Nanobody variants against bacterial hydroxypyruvate isomerase

The target, bacterial hydroxypyruvate isomerase: MPDTSRYSAHIGYLFNELPLESRIEAARAAGFAAVEHPAPYSVPAKTMAALLRDAGLPYVQFGLRSGNAARGEKGIAIFPDRRDEFRANLAEGLDYAEAIGVRMLHAMAGVLPEAERKPEHRACYLENLRLAAGEAEKRGIRIIVEAMSPAAVPDYFLPTAASAREAIAEAGHPNLGLLLDVFHTVAAGDDPITAIHASREMIAHVHIADHPGRHEPGSGTIDYDAVRSALAEIGYTGFIGCEYVPAGATADGLGWMPQRP

The starting nanobody, numbered sequentially along its chain: QVQLVETGGGLVQAGGSLRLSCATSGFTGIIEVRGWYRQAPGKERELVASISNFDEIDYADSVKGRFTISRDNAKNTISLEMNSLKPDDTAVYYCNIRLFGPRRSSNWGQGTQVTVSS

The two are predicted to dock like this:
Amino acid sequence: MPDTSRYSAHIGYLFNELPLESRIEAARAAGFAAVEHPAPYSVPAKTMAALLRDAGLPYVQFGLRSGNAARGEKGIAIFPDRRDEFRANLAEGLDYAEAIGVRMLHAMAGVLPEAERKPEHRACYLENLRLAAGEAEKRGIRIIVEAMSPAAVPDYFLPTAASAREAIAEAGHPNLGLLLDVFHTVAAGDDPITAIHASREMIAHVHIADHPGRHEPGSGTIDYDAVRSALAEIGYTGFIGCEYVPAGATADGLGWMPQRP
Amino acid sequence: QVQLVETGGGLVQAGGSLRLSCATSGFTGIIEVRGWYRQAPGKERELVASISNFDEIDYADSVKGRFTISRDNAKNTISLEMNSLKPDDTAVYYCNIRLFGPRRSSNWGQGTQVTVSS
């Protein structure tokens, strides 16, 4: 059993009882090795860099701006009429990532009911992924994509880990990687161990939560000892992002973590 | 149960300012999206401003540059600063939250009247 924790606190959910600027120090104090937040843009990059430096923690990944959350948008990459917006979002994300030392950016695909999908949506998506991967590569930044289960995100363009792997393979750019989300994999009805092994050549980051409920590991039915063993078997040495809804105060629910110094 | 209480509405002359506040309570988990909506007489309710759990902000075109949404998690409040008000901004303003989860219920306040005289 690997006990070398590369656990990253997803501070969009963890320590959410605190102001954003306080969550990085809280993650350090709780023994996390890194932080991540999908949308850091409300904090000036110089301020974020200082917060990270003071805590001595790396920032693992964040997302390109992904549209209007109130309208249910989760990414704009599949929409041909939003190519200029995607390019602007990419430029902003790359500049921010470079300023704070982040080396992975998530490009969300989009939400579109199956009945409305046309071939140009996938063509646009792959074109945007290739563009993003190429531009990011020039700065030493990798582009990652994540599948999101239909139960959590209805009509997401990439509903399964297999669909995300297919998109990466079809785009064919070596600077694309997979964010394997164990919760979404199980929520889609798939075996997470099988998904980990199938993702060996693409996996760049991992997110964990338990199912059902999306709470702490151990609160549901996912065998996280088996998950950690499978990650070790494929040689994964990256961070493991903790993206779950704390059942109570974040710090009270950390007993699942391997012992911290 | 979930409760949203709007305050800060009233009568103001065109060009003036108001600050709306929404106190939220009685929820569990994480609020995924917070928003201010408005409904003028005879019109459908429309989004004015929203702020996600990740501080991603969106504004209706008609209010950009004049309105500012913000939130304070410690106080469980959502605010809307409204400047350079126009008669067309006259409406009942509603606070809304959407809780995390698959078929997430939207939760609405009772609304507060904003009237902008010309």

All structures and binding changes here are computed predictions, not laboratory measurements.

1. The binder's F54, in CDR2, nestles among the target's H10, G12, Y13, H37, P38 and A39. Is F54L predicted to favour binding or disfavour it? It strongly disfavours it, and the starting design remains the incumbent, the one to beat. The variant cannot be placed on the target with confidence, so its contacts are unknown. Leucine probably lacks the broad, flat face needed by a site lined with histidine, tyrosine and proline rings.

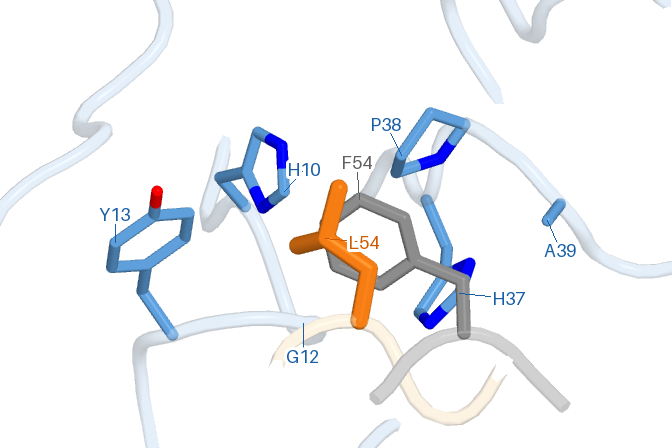
F54L beside the target's H10, G12, Y13, H37, P38 and A39, with the old side chain in gray, the new one in orange and target residues in blue. In every panel, a dashed line is a polar contact in that particular model; a bond that most other predictions lack is treated as absent in the text.

2. In CDR2, the binder's D58 rests against the target's N68 and hydrogen-bonds to it. Can the D58N variant out-bind the incumbent in the prediction? No, it roughly ties, and D58 stays. Asparagine still touches N68 but loses the hydrogen bond, which suggests that neither that bond nor the negative charge contributes much in this design.

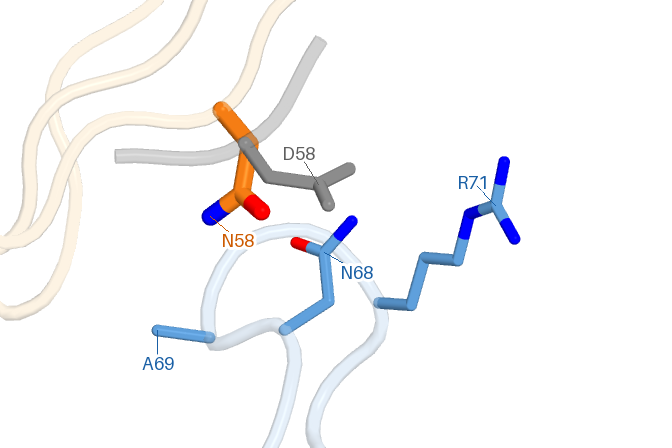
D58N with the target's N68, A69 and R71.

3. The binder's E32, in CDR1, forms a salt bridge with the target's K74. Is the E32D variant expected to outperform the incumbent at binding? Yes, it outperforms, and becomes the new incumbent. Aspartate keeps the salt bridge, while the binder's F100 gains contact with K74 and its R98 loses a hydrogen bond to the backbone of the target's A69. The shorter acid may hold the lysine where the phenylalanine ring can also reach it.

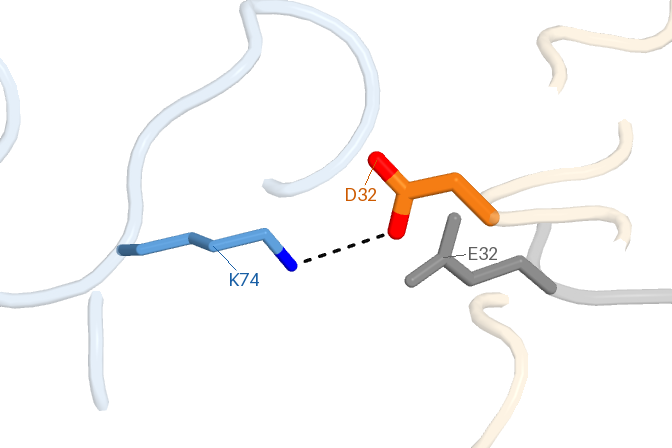
E32D with the target's K74.

4. The binder's I57, in CDR2, has no consistent contact with the target. Would ordering I57A give me a better predicted binder than I have now? No, a worse one, so I57 stays. Alanine makes no lasting contact either. The binder's D55 loses a salt bridge with the target's R23, and its R98 regains the bond to A69. The cost is probably indirect, since the branched isoleucine may brace CDR2 from within the nanobody.

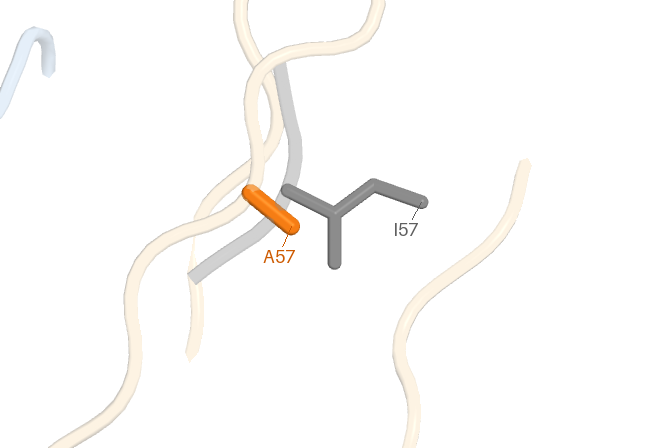
I57A, with no target residue near enough to be drawn.

5. In CDR3, the binder's G101 grazes the target's A151, A152 and P154. Is G101N computed to help binding or hinder it? It hinders it, and the glycine is kept. Asparagine finds no stable partner, and the binder's F100 and R104 lose hold of the target's K74 and P154, respectively. Gains elsewhere, including contact between the binder's F54 and the target's A39, do not make up the difference. Glycine may permit a bend or close approach that a side chain obstructs.

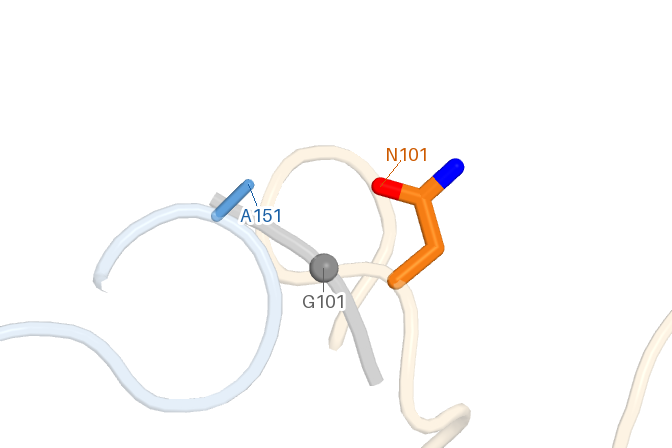
G101N with the target's A151.

6. The binder's D32 now supplies the salt bridge to the target's K74. Can the D32I variant be expected to out-bind the incumbent? No, it falls far short, and D32 stays. No reliable bound arrangement emerges. Both glutamate and aspartate pair with this lysine, so the likely problem is that isoleucine offers its positive charge only a hydrocarbon surface.

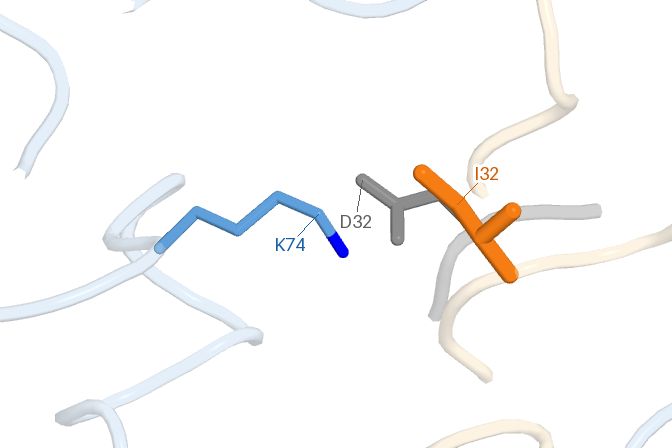
D32I with the target's K74.

7. The binder's S50, in CDR2, just brushes the target's A70. Does the S50L variant outperform the incumbent in modelled binding? No, they perform alike, and serine remains. Leucine lies against the target's A70 and R71, and the binder's D58 gains a salt bridge with that arginine. However, the binder's V33 and L47 lose contact with the target's A69 and A70, respectively, and the bridge to its R23 disappears. The added bulk seems to trade one set of contacts for another.

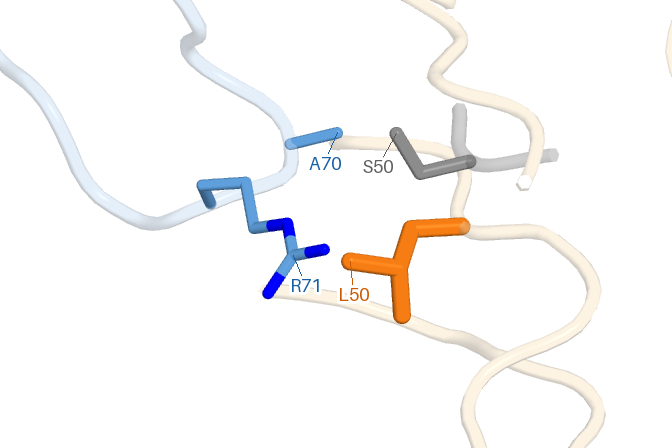
S50L with the target's A70 and R71.

8. In CDR3, the binder's F100 leans on the target's K74. Would ordering F100R get me a binder predicted to be stronger? No, an equivalent one, so the incumbent stands. Arginine hydrogen-bonds to the target's Y13 but brings a positive charge near its K74 and R214. The bond and the repulsion may cancel, or this side chain may simply matter little.

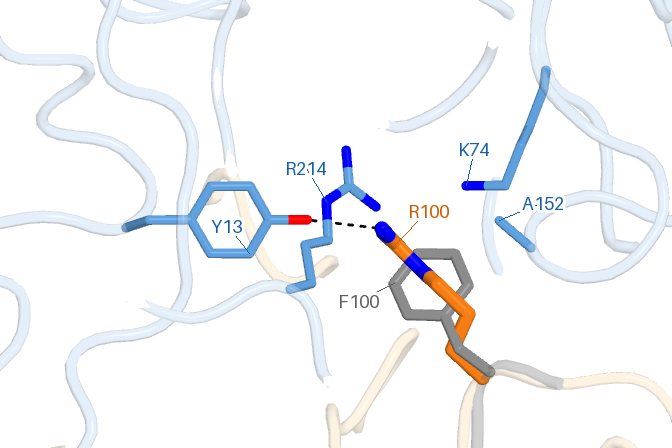
F100R with the target's Y13, K74, A152 and R214.

9. With D32 in place, the binder's F54 touches the target's H10, G12, Y13 and P38. In this setting, does F54L favour predicted binding or disfavour it? It disfavours it, and F54 is retained. Leucine reaches Y13 and P38 but not H10 or G12, and the binder's F100 slips off the target's K74. As inferred in the first variant, the smaller side chain seems unable to fill the site.

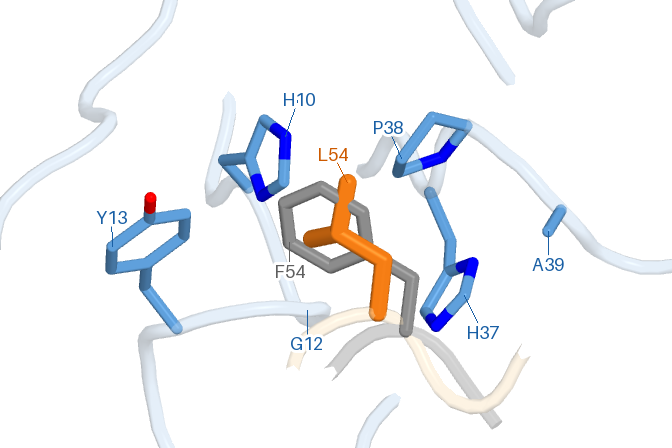
F54L with the target's H10, G12, Y13, H37, P38 and A39.

10. The binder's S106, in CDR3, makes no regular contact with the target. Can the S106D variant beat the incumbent on computed binding? Yes, it can, and it takes over as the incumbent. Aspartate has no regular target partner either. Elsewhere, the binder's D58 settles against the target's N68, and its D55 loses the salt bridge with the target's R23. These shifts do not clearly explain the gain, though an effect on loop shape or overall charge is possible.

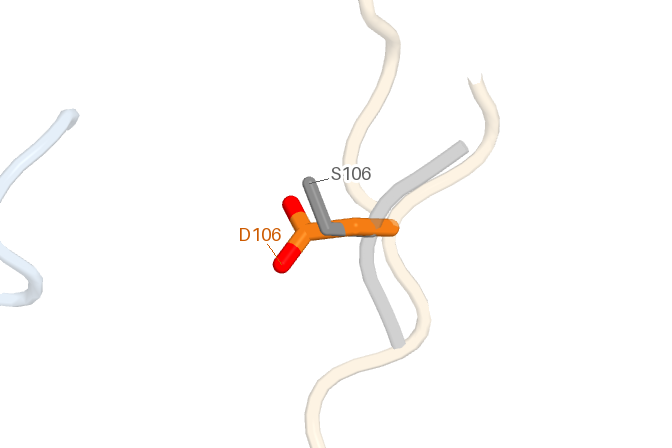
S106D, with no target residue within drawing range.

11. In CDR1, the binder's V33 sits against the A69 and A70 of a target helix. Is the V33I variant predicted to outperform the incumbent? Yes, it outperforms, and is carried forward with D32 and D106. Isoleucine meets the target's A70 and R71, and the binder's L47 also shifts from A70 to that arginine. The binder's S50 gains a hydrogen bond to the A70 backbone as its R98 loses one, and its I30 reaches the target's R214. The extra carbon probably gives a snugger fit against the alanine and the arginine's hydrocarbon stem.

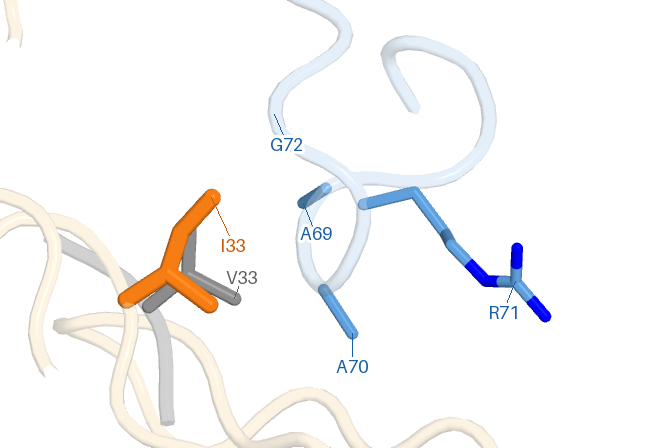
V33I with the target's A69, A70, R71 and G72.

12. The binder's I30, in CDR1, contacts the target's R214 and V245. Would ordering I30E give me a better binder, going by the prediction? No, a worse binder, and I30 stays. Glutamate keeps those contacts and adds a salt bridge with R214 and a hydrogen bond to the target's Y13. Yet the binder's I33 and L47 leave the target's R71, and its S50 loses the bond to A70. Partly burying a charge and disturbing the fit at the helix may cost more than the new bonds return.

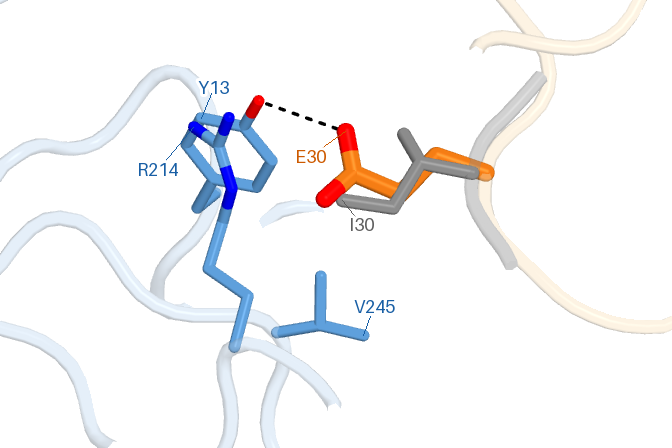
I30E with the target's Y13, R214 and V245.

13. In the present incumbent, the binder's I57 lightly touches the target's A70. Is I57A expected to favour binding here or disfavour it? It disfavours it heavily, so isoleucine is kept. Alanine has no persistent target contact, and the backbone hydrogen bond between the binder's G101 and the target's A152 disappears, although the binder's N73 and F100 gain other contacts. So faint a touch hardly explains the drop, which again suggests that I57 supports the nanobody's binding shape.

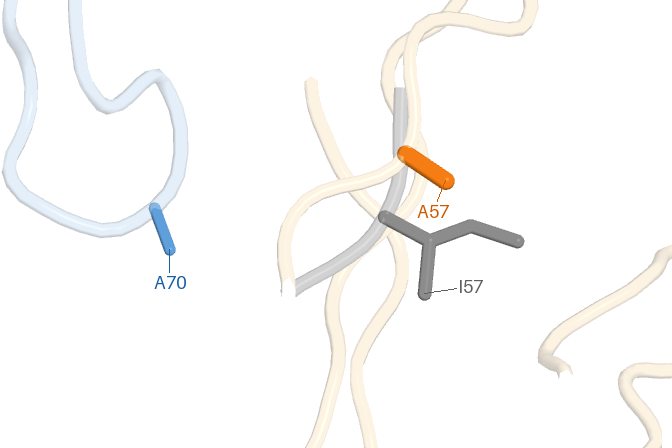
I57A with the target's A70.

14. The binder's F100 now lies against the target's K74 and V153. Can the F100A variant out-bind the incumbent as modelled? No, it is about level, and F100 remains. Alanine only skims the target's A152, and the binder's N53 loses its hydrogen bond to the target's Y13. Since arginine and alanine both tie with phenylalanine, the ring probably adds little despite its contacts.

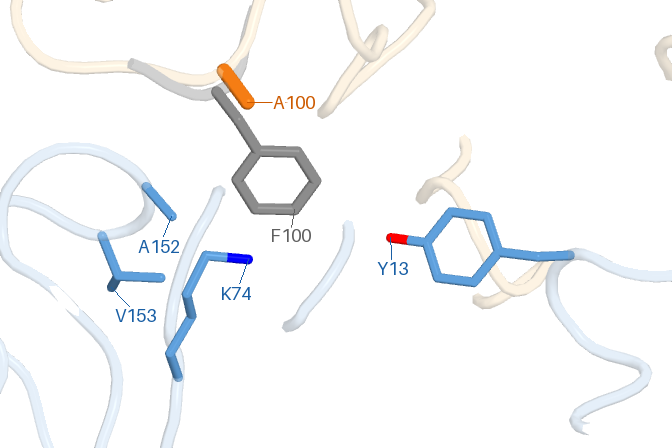
F100A with the target's Y13, K74, A152 and V153.

The best design overall carries E32D, V33I and S106D. It is predicted to bind far better than the starting nanobody, with a confidently modelled interface.

Its sequence: QVQLVETGGGLVQAGGSLRLSCATSGFTGIIDIRGWYRQAPGKERELVASISNFDEIDYADSVKGRFTISRDNAKNTISLEMNSLKPDDTAVYYCNIRLFGPRRSDNWGQGTQVTVSS

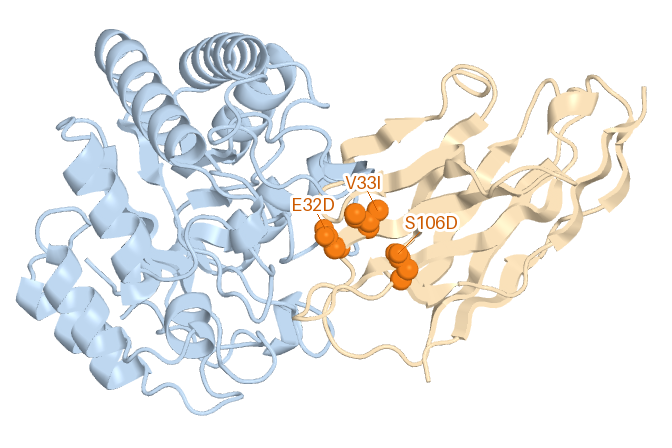
The whole final complex, with the target in pale blue, the binder in pale orange and side chains that differ from the start as orange spheres.

What does this target want from a binder? The predictions favour an aromatic ring at binder position 54, among the target's H10, G12, Y13, H37 and P38, and an acid at 32, preferably aspartate, facing the target's K74. They favour isoleucine at 33 against the target's A70 and R71, and a hydrophobic side chain at 30 against its R214 and V245. Glycine suits binder position 101, where the backbone bonds to the target's A152. Isoleucine at 57 and aspartate at 106 are also preferred, despite little or no direct contact, while positions 50, 58 and 100 tolerate the substitutions tried.

The changes to avoid, on these predictions, are leucine at 54, a hydrophobic residue at 32, alanine at 57, asparagine at 101 and glutamate at 30, even though that last one adds a salt bridge.